Student: How does a small helical binder grip a site where exposed aromatic and aliphatic side chains lie among charged ones? It has to cover the greasy parts without stranding the charges. The target is BamE, an outer membrane protein assembly factor from Bacteroidota.

Target sequence: MSYNPNYPFDKEKWLTNKDKRYELSADIIESKMLIGKTKSEIKQLLGDEGNSDNSDYWNYYLGFRSGFAIIDASVLYNEFEDGKAVKIGQRET

Starting binder: MNLEELIKELEKNRKMSLKEIKKKVKKVAKEEGLSEAIIELIDKKFKKLEENAGKEVNPSLYNIIFAKFLKRILAFLQ

Co-folded model of the target and the binder:
Amino acid sequence: MSYNPNYPFDKEKWLTNKDKRYELSADIIESKMLIGKTKSEIKQLLGDEGNSDNSDYWNYYLGFRSGFAIIDASVLYNEFEDGKAVKIGQRET
Amino acid sequence: MNLEELIKELEKNRKMSLKEIKKKVKKVAKEEGLSEAIIELIDKKFKKLEENAGKEVNPSLYNIIFAKFLKRILAFLQ
């Protein structure tokens, strides 16, 4: 039986336990905490993942979730419009 | 270069393009004599990442994901 807890977002856990970020991503998405934020504000919350300031599509590594195919990493995506996040979600890549 | 060294380079450098990663991985796979089944998994991973590359310009993400994927392959081989 796979164990995949869903925890409230915690900046320290996010920054220090990158392989388990999928445990935090549901809260990020459901709370809508990133919606309306600027790119600078998101970097303050989630850190600098090397996403370009010129890109309106950002990704953060979430880890390889238990129970998914060995090749599939989870990624948190952020879509921006007019410099502010308008869509936040999770996908496998 | 061997698989472990490539993994460390991906984690440290974080700036290799998918094209560069693909070239280096194919060379390592040949030199290490990886099985056709393992090469097929690697090719499938590249296809998946390439399908998403048009939506983003973040080589750091590709480097991290591929390094973690290769670590999983290495653990499977041992």

Tutor: The binder approaches the target's strands and loops mainly through its third and fourth helices and the loop between them. All structures and outcomes here are computed, not measured. Each design makes replacements in the template, meaning the best binder so far.

Student: Briefly, what does E56D do to binding?

Tutor: No real effect is predicted, so the template stays. The binder's loop residue Glu56 rests against target Tyr57, while the shorter Asp hydrogen-bonds to target Ser55. Binder Asn58 and Ile64 also lose contacts, so gains and losses may cancel.

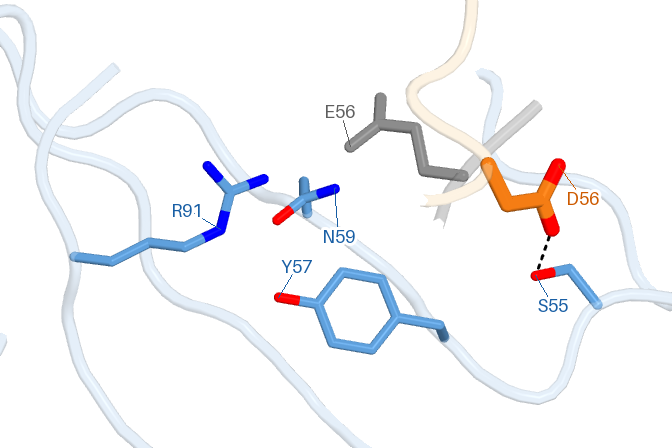
E56D beside target Ser55 and Tyr57, with the old side chain gray, the new one orange and target residues blue. These views use one predicted model apiece and draw its polar contacts as dashes; a bond that most other predictions lack is treated as absent in the text.

Student: Would N58P hurt how this binder sticks?

Tutor: No, it likely changes little, and it isn't kept. Asn58, in the same binder loop, hydrogen-bonds to target Asn51. Proline cannot, and only grazes target Asn51 and Asn59, which suggests that bond is dispensable.

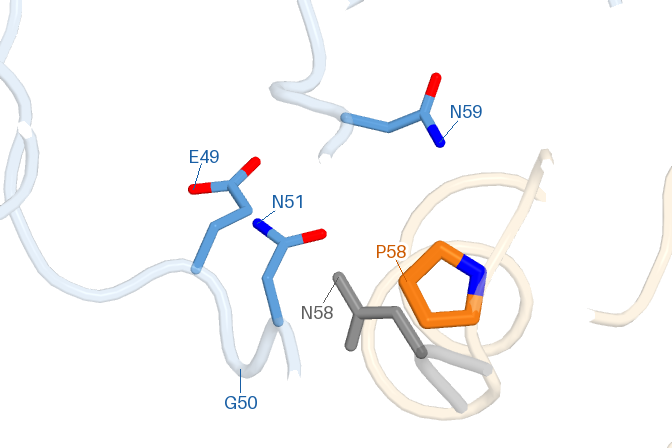
N58P near target Asn51 and Asn59.

Student: Is V57F worse at binding than the template?

Tutor: No, they're predicted to be comparable, and valine stays. This binder loop position has no steady contact with the target, and even a phenyl ring merely brushes target Asn59.

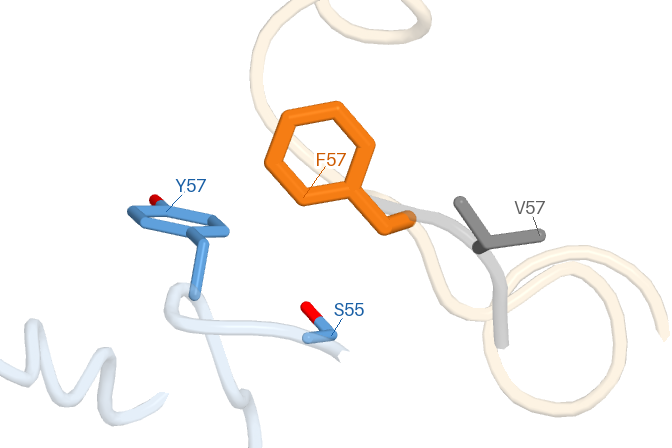
V57F with target Ser55 and Tyr57.

Student: Which way does binding move with L61V?

Tutor: Upward, in the prediction, and this becomes the template. On the binder's fourth helix, Leu61 lies against target Asn59 and Tyr61. Valine keeps only the Asn59 contact, and binder Glu56 leaves target Tyr57. Lost contacts don't explain a gain, though a smaller side chain may let the helix settle more easily.

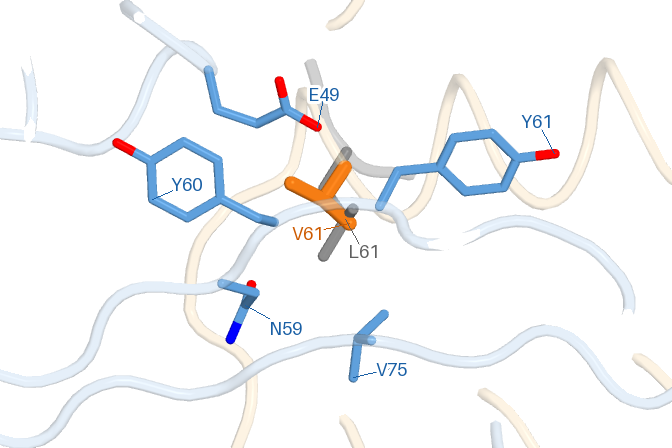
L61V among target Asn59, Tyr60 and Tyr61.

Student: Does S60Q make it a weaker binder?

Tutor: Not weaker, just equivalent as modelled, so serine stays. Binder Ser60, early in the fourth helix, hydrogen-bonds to the backbone of target Glu49. The longer glutamine only skims target Glu49 and Gly50, so that bond seems to matter little.

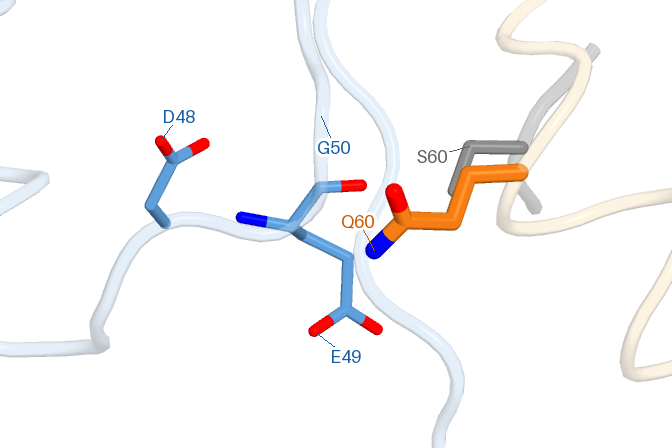
S60Q beside target Glu49 and Gly50.

Student: What affinity change is expected for L49T/I65Y?

Tutor: A large decrease, and the pair is dropped. In the template, Leu49 on the third helix touches target Thr93, and Ile65 on the fourth sits against target Tyr61 and Ala73. The variant cannot be placed reliably on the target. Threonine offers less greasy surface and tyrosine needs more room, but either could be responsible.

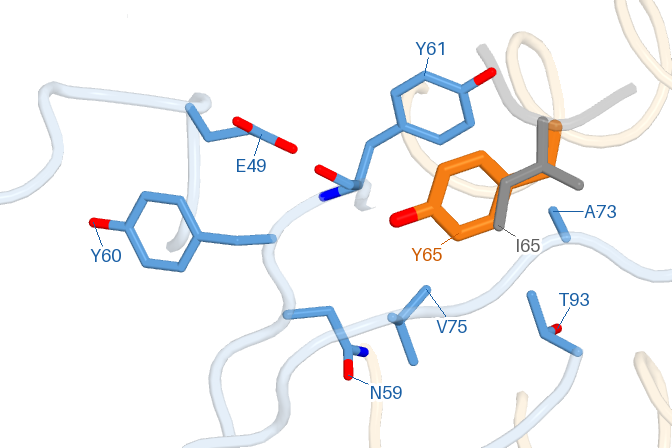
I65Y among target Tyr61, Ala73 and Thr93.

Student: And I65R/R72A, what happens to binding?

Tutor: It is predicted to be badly impaired, so the template stands. No dependable bound arrangement emerges. Arginine brings length and charge to the binder's nonpolar position 65. Further along that helix, alanine removes the side chain of Arg72, which lies along target Phe64 and Ile70 and hydrogen-bonds to the latter's backbone. The two effects can't be separated.

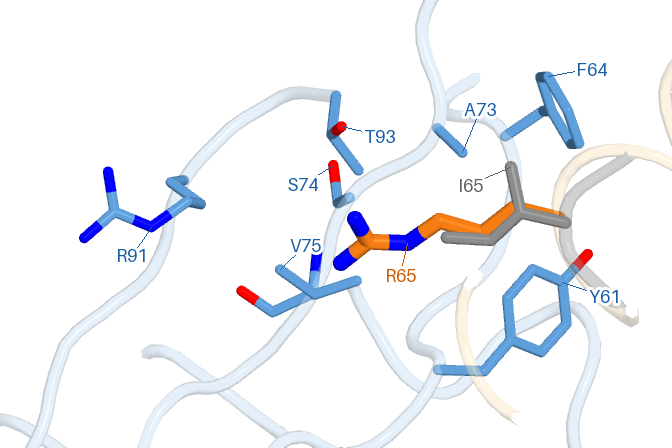
I65R laid onto the template's pose, near target Tyr61, Phe64 and Ala73.

Student: Would N58R/R72Y hurt?

Tutor: Yes, it's predicted to hurt greatly, and neither is kept. In this template, binder Asn58 hydrogen-bonds to target Asn51 and the backbone of Glu49, while binder Arg72 reaches the target's Phe64 and Ile70. The variant's placement is too uncertain to read contacts from. Both designs that replace Arg72 fare poorly, but each carries another replacement.

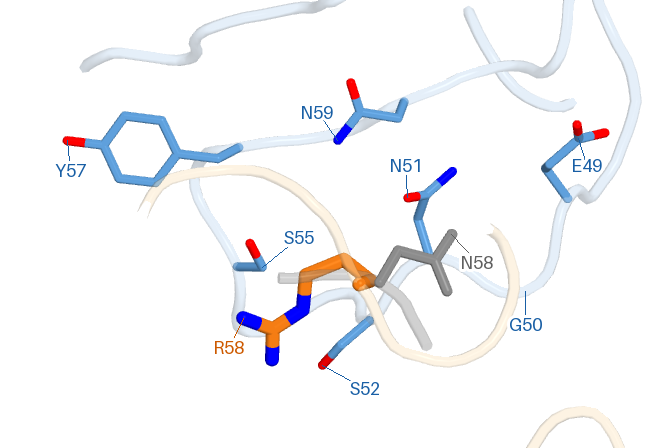
N58R near target Glu49, Gly50 and Asn51.

Student: Is N58P worse than the template now that Val61 is present?

Tutor: No, it's predicted to be better, and it is carried forward. Proline gives up the asparagine's hydrogen bonds and makes only glancing contact with target Asn51 and Asn59. However, binder Ser60 now nestles against target Gly50 and bonds to its backbone. Proline may stiffen the loop in a shape that suits Val61. A replacement that is neutral in one background can help in another.

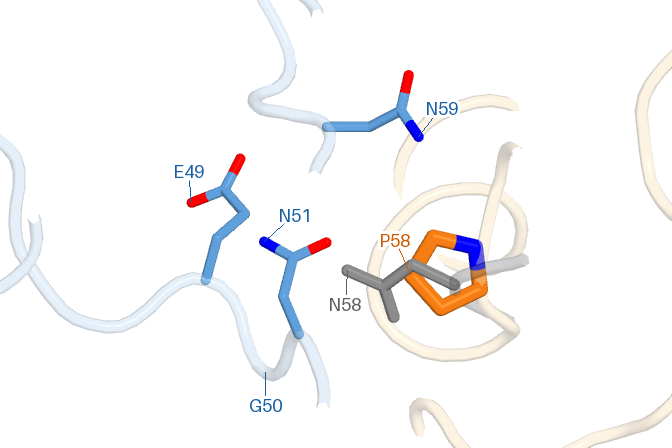
N58P with target Gly50, Asn51 and Asn59.

Student: In which direction does K48L move binding?

Tutor: Downward, by the prediction, so lysine stays. Lys48 on the binder's third helix forms a salt bridge with target Asp72 and touches Thr93. Leucine keeps the Thr93 contact and adds target Ile71, which binder Leu41 also reaches. That extra greasy contact apparently cannot repay the lost charge pair.

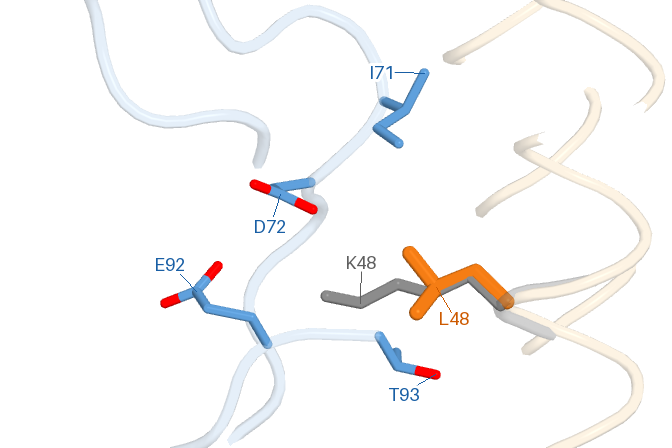
K48L beside target Ile71, Asp72 and Thr93.

Student: Might I65F weaken binding?

Tutor: Yes, it is modelled as far weaker and is set aside. The fit of binder Ile65 against target Tyr61 and Ala73 gives way to no trustworthy placement at all. This time the replacement stands alone, and it is still hydrophobic. Phenylalanine, tyrosine and arginine are all larger than isoleucine, so limited room is a plausible common cause.

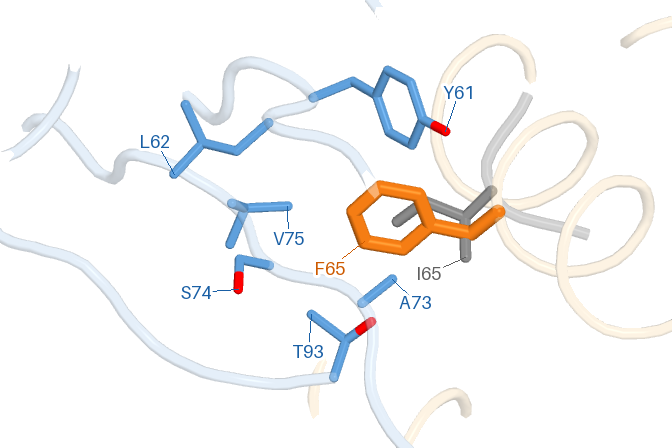
I65F among target Tyr61, Ala73 and Val75.

Student: What is the expected affinity change for K55R/I64Q?

Tutor: An increase, and both enter the template. Lys55 in the binder's loop hardly reaches target Tyr57. Arginine lies against Tyr57 and target Arg91, with a backbone hydrogen bond to the latter. Its flat guanidinium group can stack on such neighbors, perhaps offsetting the like charge. On the fourth helix, Gln64 touches target Tyr61 just as isoleucine does, and binder Val61 shifts from target Asn59 to Glu49 and Tyr61. Neither replacement can take sole credit.

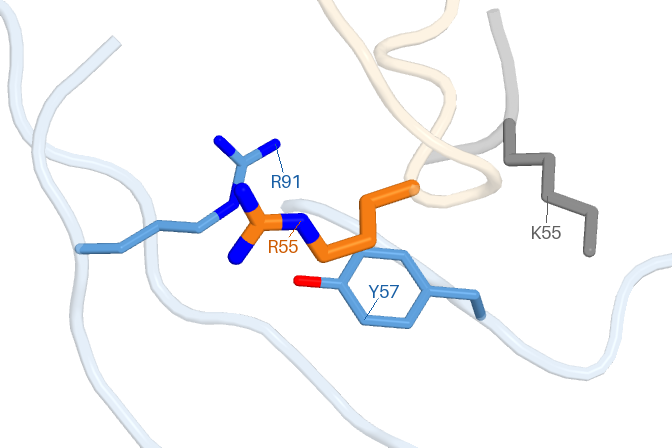
K55R beside target Tyr57 and Arg91.

Student: Briefly, K45M and binding?

Tutor: No predicted effect, so it isn't adopted. Lys45 on the binder's third helix touches target Ile71 and hydrogen-bonds to the backbones of Ile71 and Thr93. Methionine loses those bonds but contacts both target Ile71 and Phe64. With other contacts reshuffling too, it looks like an even trade.

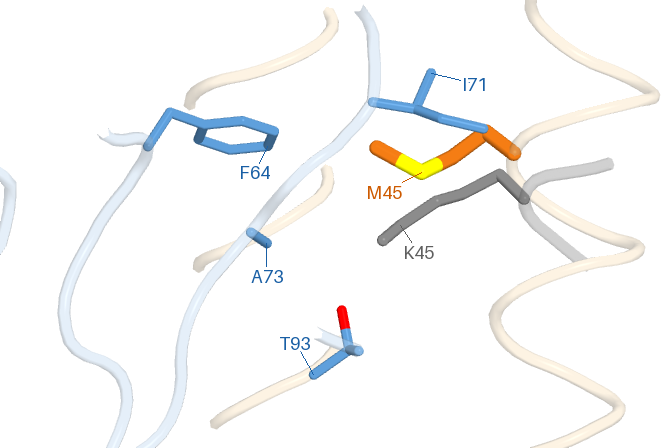
K45M near target Phe64, Ile71 and Thr93.

Student: Would R55M hurt?

Tutor: Yes, it's predicted to, and arginine stays. Methionine gives up the binder's close contact with target Tyr57 and Arg91, barely reaching Tyr57 and Asn59. It removes a like-charge pairing and still does worse. Lysine also makes little contact here, which suggests the guanidinium group matters more than length or charge alone.

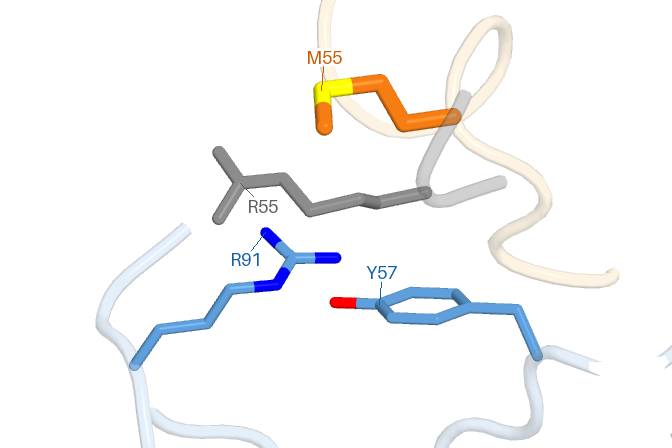
R55M with target Tyr57 and Arg91.

Student: Is F66M worse than the template?

Tutor: No, it's computed to be better and becomes the template. Neither residue at this position on the binder's fourth helix steadily touches the target, so any effect is presumably indirect, perhaps through how the helices fit together. Binder Glu56 gains a hydrogen bond to target Ser55, Gln64 gains one to target Glu49, and Val61 reaches target Tyr60. Meanwhile, binder Lys68 loses its salt bridge with target Asp19, and Arg55 its backbone bond to target Arg91.

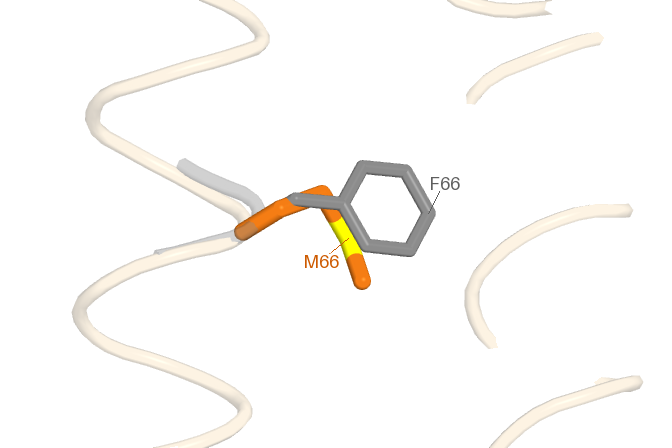
F66M, with no target residue close enough to be drawn.

Student: Which way does E56L/Q64K take binding?

Tutor: Steeply downward in the prediction, so both are discarded. In the template, binder Glu56 hydrogen-bonds to target Ser55 and, through backbone, to Asn59. Binder Gln64 bonds to target Glu49 and leans on Tyr61. The variant has no convincing bound position. Leucine can't make side-chain hydrogen bonds, and lysine adds charge near target Lys18 as well as Glu49, but the cause is unresolved.

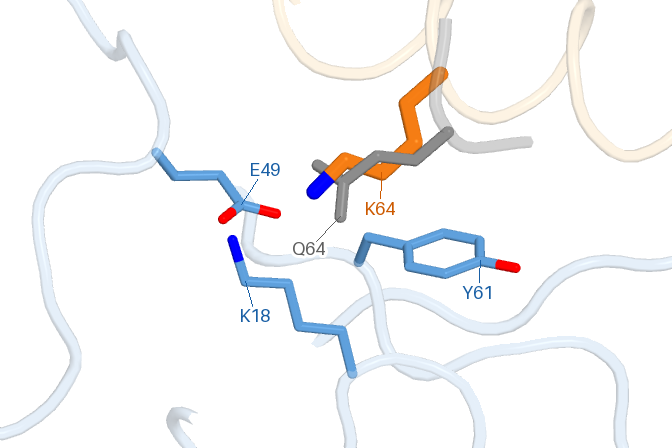
Q64K among target Lys18, Glu49 and Tyr61.

Student: Does K45L make a weaker binder?

Tutor: Just an equivalent one, as predicted, and lysine remains. Leucine keeps the contact with target Ile71 but not the hydrogen bonds to the target backbone. Elsewhere, binder Arg14 gains a salt bridge with target Glu49, while binder Leu49 and Asn52 lose touch with target Thr93. As with methionine, covering Ile71 seems sufficient.

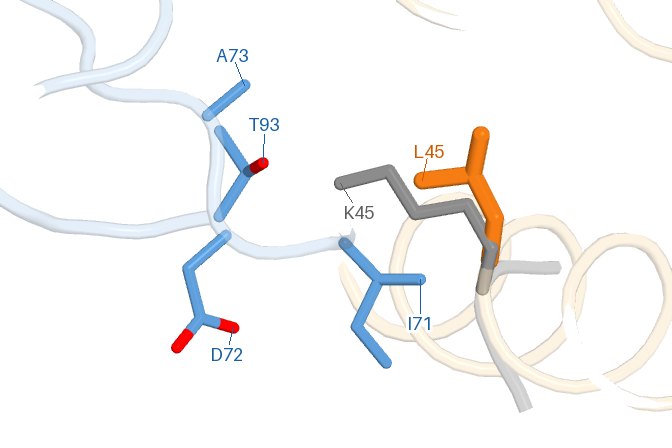
K45L beside target Ile71 and Thr93.

Student: What affinity change is expected for K68D?

Tutor: None to speak of, so the template holds. Lys68 on the binder's fourth helix touches target Asp19 and Phe64, without a salt bridge in this template. Aspartate keeps Phe64, and both touches and hydrogen-bonds to target Tyr61. Tolerating a charge reversal suggests that positive charge matters little here.

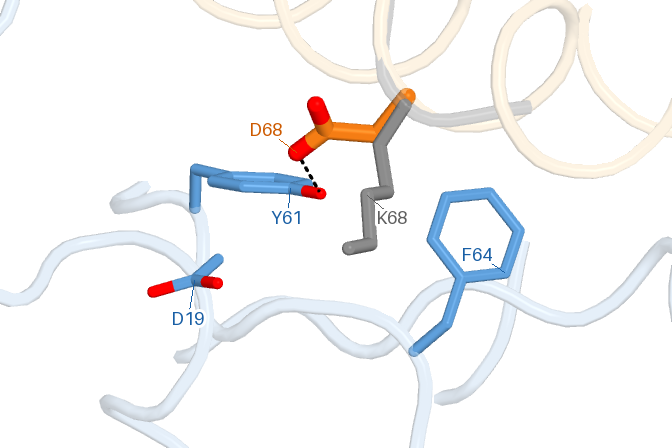
K68D among target Asp19, Tyr61 and Phe64.

Student: So which design is best overall?

Tutor: The one carrying K55R/N58P/L61V/I64Q/F66M. It is predicted to bind far better than the start, with a confidently modelled interface.

Final binder: MNLEELIKELEKNRKMSLKEIKKKVKKVAKEEGLSEAIIELIDKKFKKLEENAGREVPPSVYNQIMAKFLKRILAFLQ

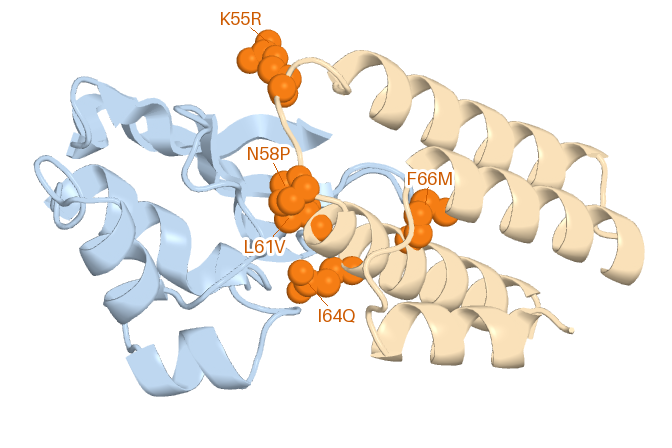
The final complex, with the target pale blue, the binder pale orange and side chains that differ from the start as orange spheres.

Student: What does this target want from a binder?

Tutor: The predictions favor compact nonpolar side chains on the binder's fourth helix, with Val61 and Ile65 against target Tyr61 and its neighbors. Binder Leu41, Phe69 and Arg72 cover the target's greasy patch of Phe64, Ile70 and Ile71, though none is tested alone. Around these, the predictions favor binder Lys48 paired with target Asp72, Arg55 against target Tyr57 and Arg91, Pro58 in company with Val61, and Met66 away from the interface. Binder Glu56 and Gln64 supply hydrogen bonds, while positions 45, 57, 60 and 68 tolerate the replacements tried.

They disfavor a bulkier residue at binder position 65, and trading Lys48 or Arg55 for a plain hydrophobic side chain. Replacing Arg72, or Glu56 and Gln64 together, also looks risky, although that evidence comes only from paired replacements.